Student: A glycine, with no side chain to cover its backbone, lies in a helix at this site on an N-acetyltransferase domain-containing protein. The binder is a nanobody, and both chains are numbered sequentially.

Target: MSVAPFRLALLDATHDRAAFNSDSEPLNRYLREQVTQDVRRRVAACFVALADGQRIAGYYTLAAASLLLADLPASIGKKLPRYPTVPAVRMGRLAVDQAFKSQGLGGALLADALDRAIRSEIAAFALMVDAKDEAAVAFYGHHGFIALPDSPHTLFLALATVQNLLGIL

Starting nanobody: QVQLVESGGGLVQPGGRLRLSCAASGFTSIPPLMQWYRQSPGTERELVAAILILTGFKDYGDSVKGRFTISRDNAKTTVYLEMNSLKPEDTATYYCSAYANHVLYWGRGTQVTVSS

Predicted complex (target, then binder):
């Protein structure tokens, strides 16, 4: 068994938020200055990939959300109950520290978010993401996310499909 | 006991090809993500290829796009790296990695040497 260089865990006070430096200053500032307020207020949960010590190599956030049934592609929406909304989980932020780029952390953070969402006993139809640019849209599309017809930078992945492929995670 | 075992490395001439394998065992379910990394002495580790097993999504490092292909077997317990048009710059130790159960695991690596 080789060394496991990254563990993904819920953010806590021992983790070093001040040193985090992704290529997005808004995401750096969020982790440094806002995330603990959001967690305390229960408007987001923050999960971190930890390198040696307590250094944060990457992070993402999850929060409860909903999708309007009418916003879904018709082929998907017509197979669902006729409630106005369906429950979802939103991954609102995902960032990797520049020192840890090219180490597969983007995929690992996404995989961890999916794993947590499907293991939750609280029902959610989909994991949602908001893509900031066309490269992100392509990234999520390649992972099987589907863009909402009228909001092409908002994408979702139905969790029942993921749950079936993972078996009993 | 979680294990990732790489195989298929060796010595090959420039322009040659190799196929690496990574067998994953000891996981309670299919790992959602499996990856290949490489590292040469004196350099930082770099992503070579990744596959999100759930969706079949594949990602590649810029230096190997078009030459390397990641794939998996039907049971999704073995992941392959097909390496074509090999260059001396591809000489490195190649590591398999898998995400499962909130941990990113690493194999011990297999050596690939591209030399005439």
């Amino acid at each position: 068994m080789s060394v496991a260089p990254f563990r993904l865990a819920l953010l806590d006070a021992t983790h070093d938020r001040a040193a985090f430096n992704s290529d997005s200053e808004p995401l750096n500032r969020y982790l440094r200055e806002q995330v603990t307020q959001d967690v305390r207020r229960r408007v987001a949960a923050c999960f971190v990939a930890l390198a040696d010590g307590q250094r944060i190599a990457g992070y993402y956030t999850l929060a409860a959300a909903s999708l309007l049934l009418a916003d879904l592609p018709a082929s998907i929406g017509k197979k669902l109950p006729r409630y106005p909304t369906v429950p979802a989980v939103r991954m609102g932020r995902l960032a990797v520290d520049q020192a840890f780029k090219s180490q597969g952390l983007g995929g690992a953070l996404l995989a961890d978010a999916l794993d947590r969402a499907i293991r939750s006993e609280i029902a959610a139809f989909a994991l949602m993401v908001d893509a900031k640019d066309e490269a992100a849209v392509a990234f999520y599309g390649h992972h099987g996310f589907i863009a909402l017809p009228d909001s092409p930078h908002t994408l979702f992945l139905a969790l029942a499909t993921v749950q079936n492929l993972l078996g009993i995670l | 006991q979680v294990q990732l075992v790489e195989s298929g490395g060796g010595l090959v001439q420039p322009g040659g090809r190799l196929r690496l394998s990574c067998a994953a065992s000891g996981f309670t379910s299919i790992p959602p993500l499996m990856q290949w990394y490489r590292q040469s002495p004196g350099t930082e580790r770099e992503l070579v290829a990744a596959i999100l097993i759930l969706t079949g999504f594949k990602d590649y490092g810029d230096s190997v796009k078009g030459r390397f292909t990641i794939s998996r077997d039907n049971a999704k317990t073995t992941v392959y790296l097909e390496m074509n048009s090999l260059k001396p710059e591809d000489t490195a130790t190649y590591y398999c990695s898998a995400y499962a159960n909130h941990v990113l695991y690493w194999g011990r690596g297999t050596q690939v040497t591209v030399s005439s």

How do they meet?

Tutor: Structures and outcomes here are all computed, not measured: a model's rating of the interface indicates each substitution's effect. The nanobody's L33 rests on that glycine, the target's G107, and on A108. Its CDR2 covers target H142, H143 and the V162 helix, while CDR3 pairs with the strand carrying F6 and L8.

Student: Starting from that lead, what does L33→Y + L52→I + Y99→D do?

Tutor: Predicted binding is sharply reduced, and no reliable pose emerges. Originally, L52 in CDR2 touches target H143, and Y99 in CDR3 hydrogen-bonds to target D112. An aspartate facing D112 might be repelled.

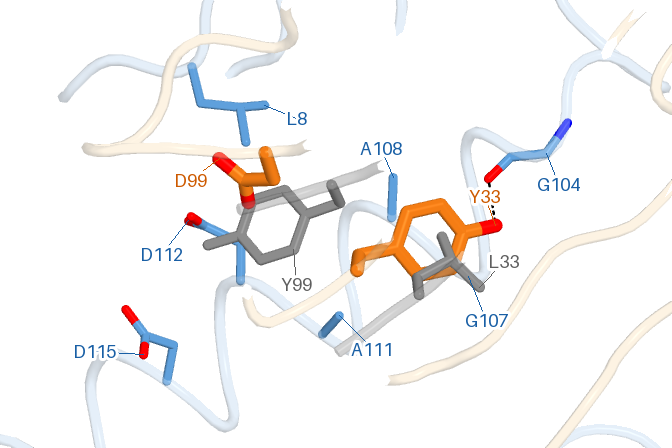
L33→Y and Y99→D near target G107, A108 and D112, with old side chains gray, new ones orange and target residues blue. Throughout, dashed lines are the polar contacts of just the one model drawn; only those that persist from model to model count as bonds in the text.

Student: And L33→I + T55→V?

Tutor: This is expected to reduce affinity greatly, again leaving the pose uncertain. T55 in CDR2 only grazes target H143. Isoleucine branches nearer the backbone than leucine and may fit poorly against G107.

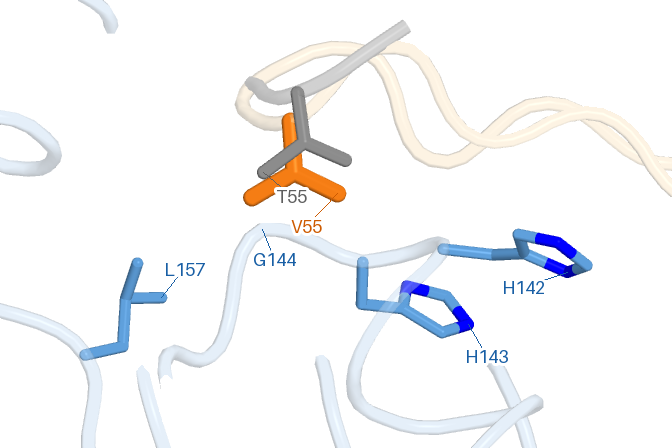
T55→V laid onto the earlier pose, near target H143 and L157.

Student: What about L33→W + L54→F?

Tutor: The pair is predicted to destabilize the complex. W33 spreads onto target G104 and A111, while F54 in CDR2 adds A111 and L114 to leucine's contacts with V162, L165 and L166. But the pose shifts, and framework Y37 loses its hydrogen bond to the target's G104 backbone. The bulk may displace the nanobody.

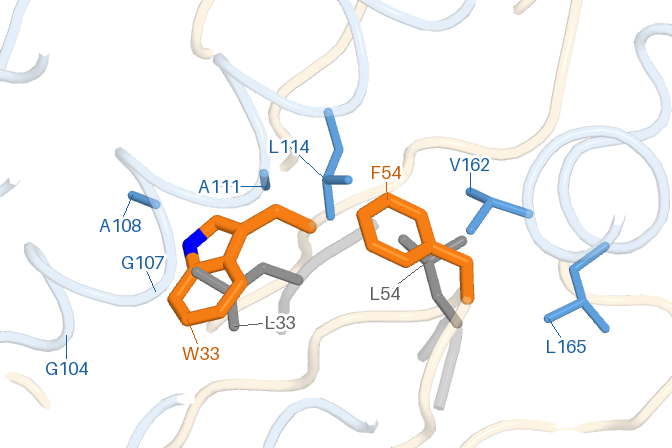
L33→W and L54→F beside target G107, A111, L114 and V162.

Student: Within CDR3, Y99→N + V103→M?

Tutor: Predicted binding is reduced. N99 hydrogen-bonds to the target's A108 backbone but gives up tyrosine's contacts with L8, A111 and D112. M103 lies more fully against target P5, F6 and R7, apparently without compensating.

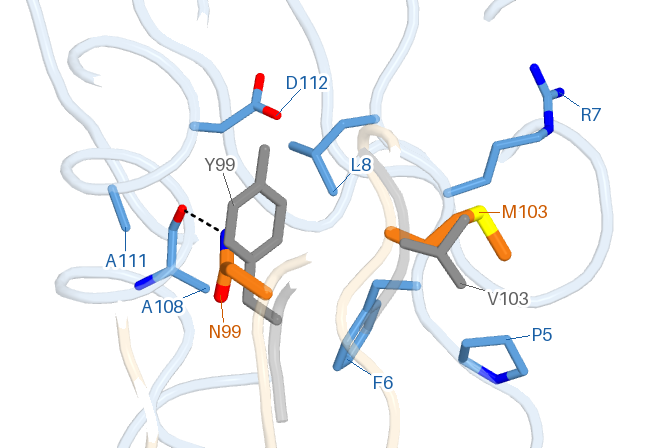
Y99→N and V103→M near target F6, A108 and D112.

Student: How does S29→H + L52→N + F57→W fare?

Tutor: Expected affinity falls steeply. In the lead, CDR1's S29 skims target L166, L52 meets H143, and CDR2's F57 covers H142 and H143. Without a dependable new pose, the cause stays open.

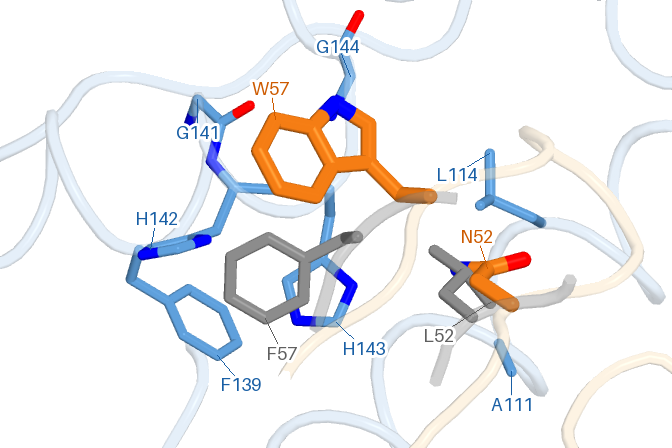
L52→N and F57→W around target H142 and H143.

Student: In CDR1, P32→D + L33→F + Q35→D?

Tutor: They are predicted to destabilize the complex severely, and the model cannot place the nanobody reliably. P32 and Q35 originally brush target A111 and G104. Putting charges beside those uncharged residues could be costly, as could a ring against G107.

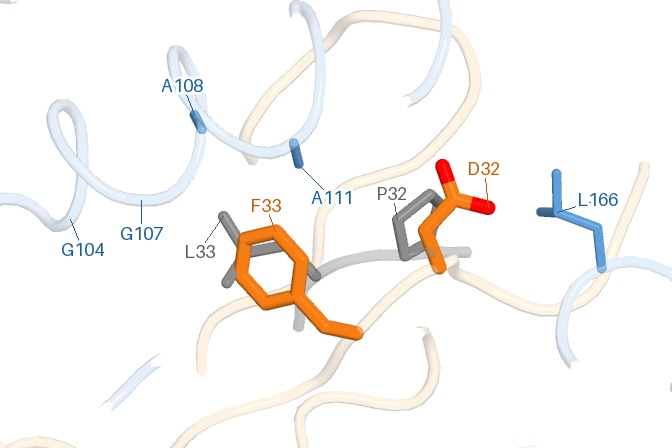
P32→D and L33→F near target G107, A108 and A111.

Student: What happens with L33→Q + L52→Y?

Tutor: Predicted binding is much reduced, with no trustworthy pose. Glutamine may be too polar for the target's G107 and A108, or tyrosine too large beside H143.

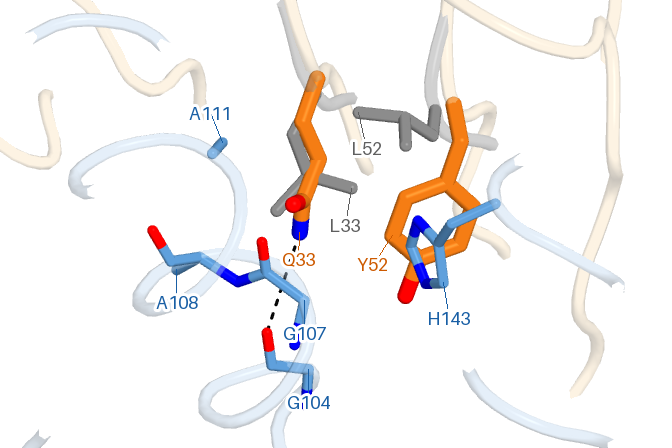
L33→Q and L52→Y near target G107, A108 and H143.

Student: And T55→V + Y99→F + N101→D?

Tutor: This round is expected to reduce affinity. V55 reaches target L157, and CDR3 position 101 makes no lasting contact either way. F99 keeps tyrosine's packing and adds target A108, but loses the hydrogen bond to D112, suggesting that the hydroxyl matters.

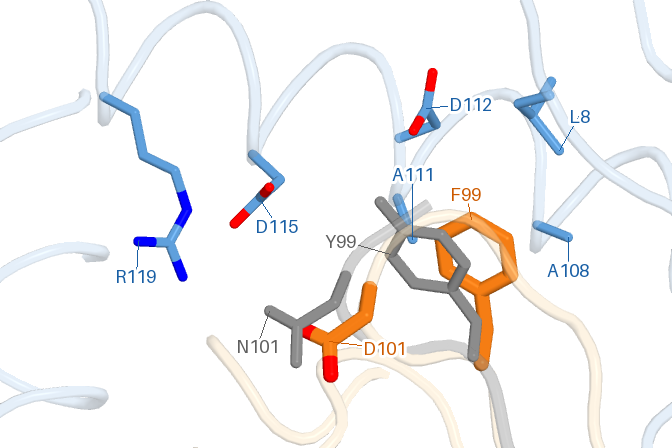
Y99→F and N101→D near target L8, D112 and D115.

Student: What of L33→W + N101→I + Y105→F?

Tutor: Predicted binding drops heavily, and the pose is unresolved. Neither CDR3 position steadily touches the target in the lead, so suspicion falls on W33 crowding G107, though the others could alter the loop.

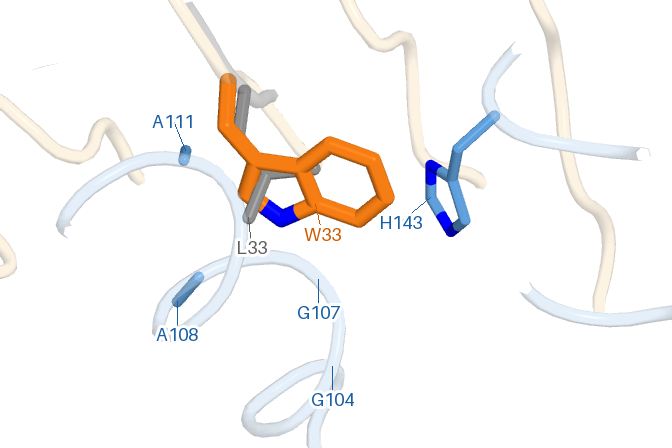
L33→W beside target G104, G107 and A108.

Student: How about I30→P + P32→L + L54→I?

Tutor: Predicted binding is improved, and this becomes the current lead. In CDR1, P30 gives up faint contact with target L165 and L166, while L32 reaches D115. I54 trades target L165 for L114, keeping V162 and L166, and L52 now meets A111. Aliphatic side chains plausibly suit this nonpolar patch, but the credit is shared.

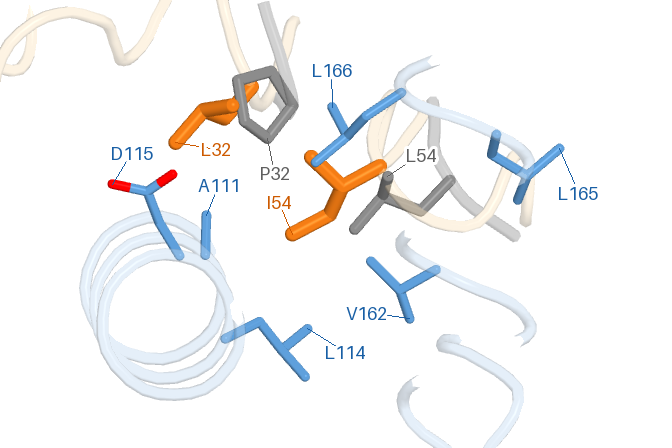
P32→L and L54→I near target L114, D115 and V162.

Student: On that lead, F57→W + D59→G + L104→Y?

Tutor: These are predicted to destabilize the complex. W57 trades target G144 for H142, while G59 in CDR2 loses aspartate's hydrogen bond to H142. In CDR3, Y104 still touches target F6 and A108, but loses leucine's contacts with G104 and L105 and the backbone pairing with F6. The ring may fit less snugly.

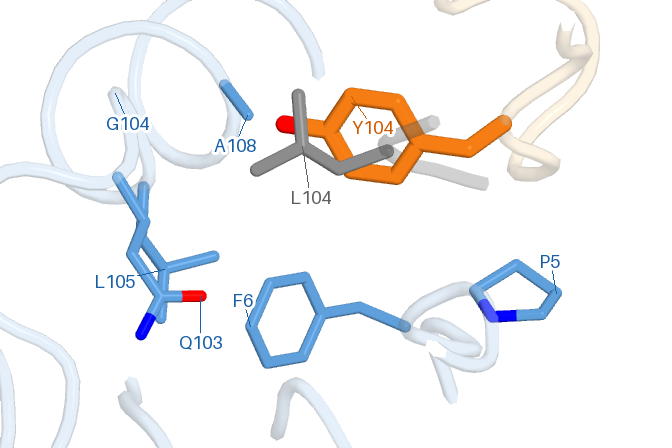
L104→Y near target F6, G104, L105 and A108.

Student: And L32→K + Q35→S + V103→Y?

Tutor: Expected affinity is far lower. K32 still touches target D115, but gains no hydrogen bond despite the opposite charge. Y103 settles against target R7. S35, probably too short, loses glutamine's hydrogen bond to the target's G104 backbone.

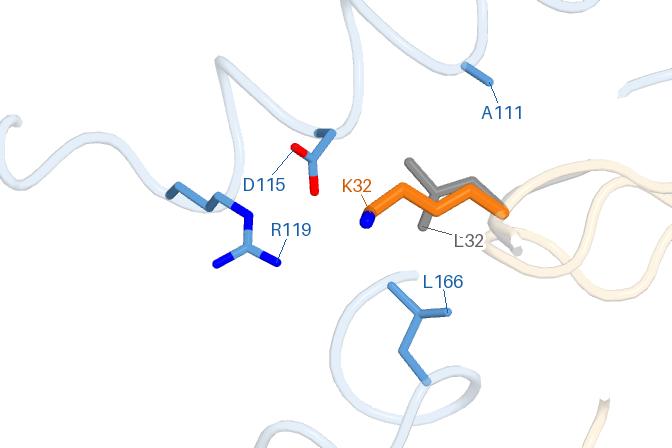
L32→K near target A111 and D115.

Student: What does L52→N + V103→T give?

Tutor: Predicted binding is greatly reduced. N52 keeps target H143 but loses A111, and I54 comes off L166. T103, like valine, only skims the target strand. Lost nonpolar contact may contribute, though the changes look small for such a drop.

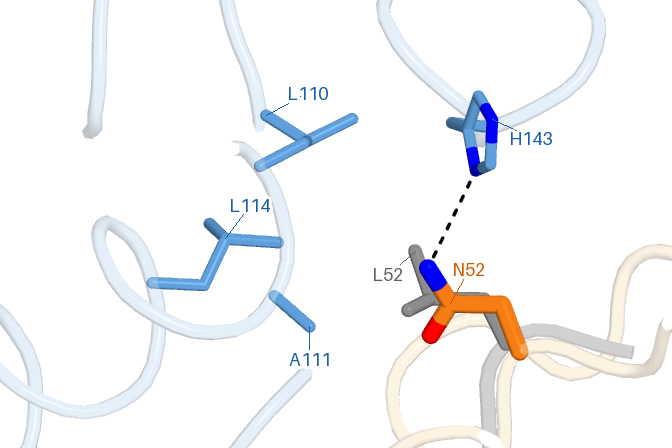
L52→N near target A111 and H143.

Student: And T55→V + H102→W?

Tutor: The pair is expected to reduce affinity substantially. Position 55 stays loosely engaged. W102 in CDR3 keeps the backbone pairing with target L8 and lies against D112 and R116, but loses histidine's hydrogen bond to D112. The nanobody's L104 also leaves target G104, L105 and A108, so the larger ring may disturb the loop.

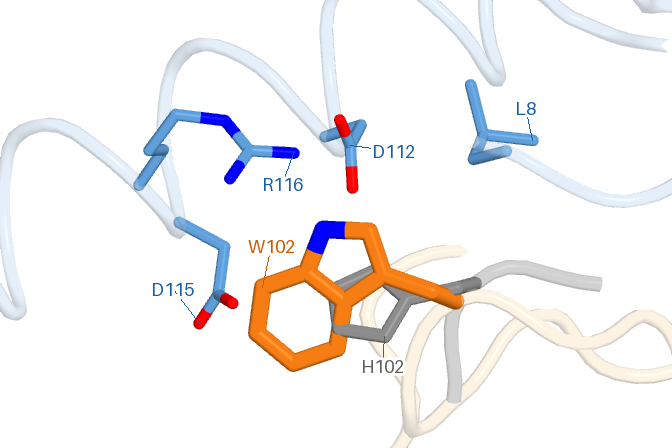
H102→W beside target L8, D112 and R116.

Student: What about M34→W + F57→M?

Tutor: This is predicted to stabilize the complex and becomes the current lead. Flexible M57 adds target H142 to phenylalanine's contacts with H143 and G144. Elsewhere, T55 reaches target L157 and Y99 hydrogen-bonds to D115. Position 34 in CDR1 has no stable target contact before or after, so any effect there is presumably indirect.

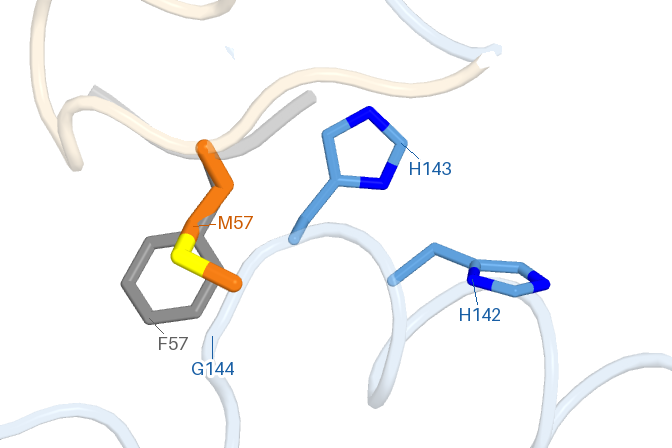
F57→M against target H142, H143 and G144.

Student: How does L52→N + V103→T fare on this lead?

Tutor: Predicted binding is essentially unchanged, so the lead stays. N52 only brushes target A111 and H143, where leucine sat firmly, and T103 remains peripheral. T55 loses target L157, while I54 gains D115. The same pair was costly before, so its effect seems to depend on the surrounding sequence; the contacts do not explain why.

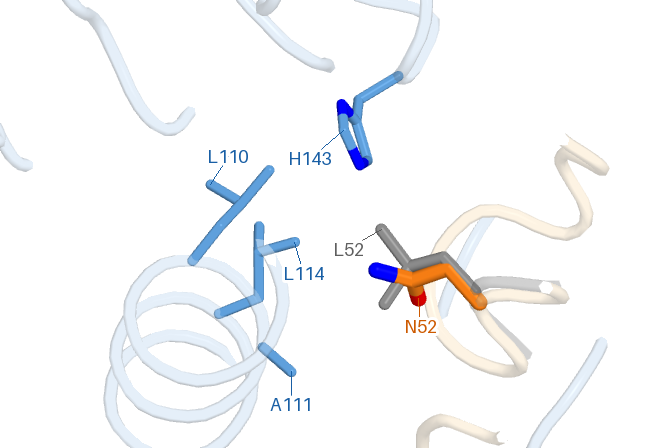
L52→N near target A111, L114 and H143.

Student: Which design comes out best overall?

Tutor: The one carrying I30→P + P32→L + M34→W + L54→I + F57→M. Its modelled interface is confident, and predicted binding is greatly improved over the start.

Final nanobody: QVQLVESGGGLVQPGGRLRLSCAASGFTSPPLLWQWYRQSPGTERELVAAILIITGMKDYGDSVKGRFTISRDNAKTTVYLEMNSLKPEDTATYYCSAYANHVLYWGRGTQVTVSS

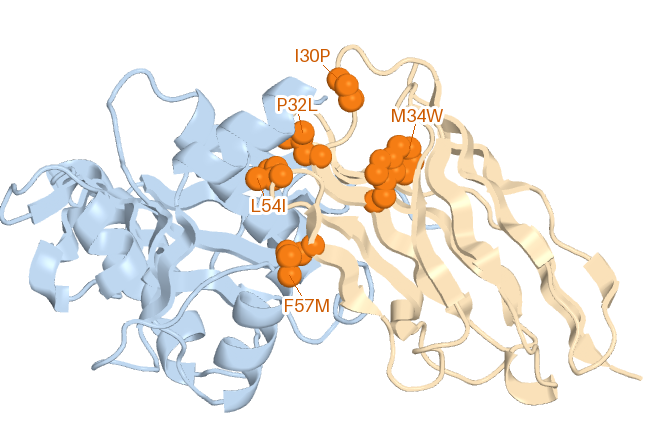
The final complex, with the target pale blue, the nanobody pale orange and side chains differing from the start as orange spheres.

Student: So what does this target want from a binder?

Tutor: The predictions favor leucine at nanobody position 33, against the target's G107 and A108. Every variant replacing it fares worse, though always alongside other substitutions. They favor hydrogen-bond donors Q35 and Y37 at the target's G104 backbone, and Y99 and H102 at its D112. H102 and L104 also pair with the target's strand at L8 and F6.

Around the target's A111, L114, V162 and H143, they favor moderate nonpolar side chains such as the nanobody's I54, M57 and, less consistently, L52. L32 meets target D115, and D59 meets target H142. The predictions argue against bulky rings at nanobody positions 33, 54, 102 and 104, and against giving up the hydrogen bonds to target G104 and D112 for extra packing.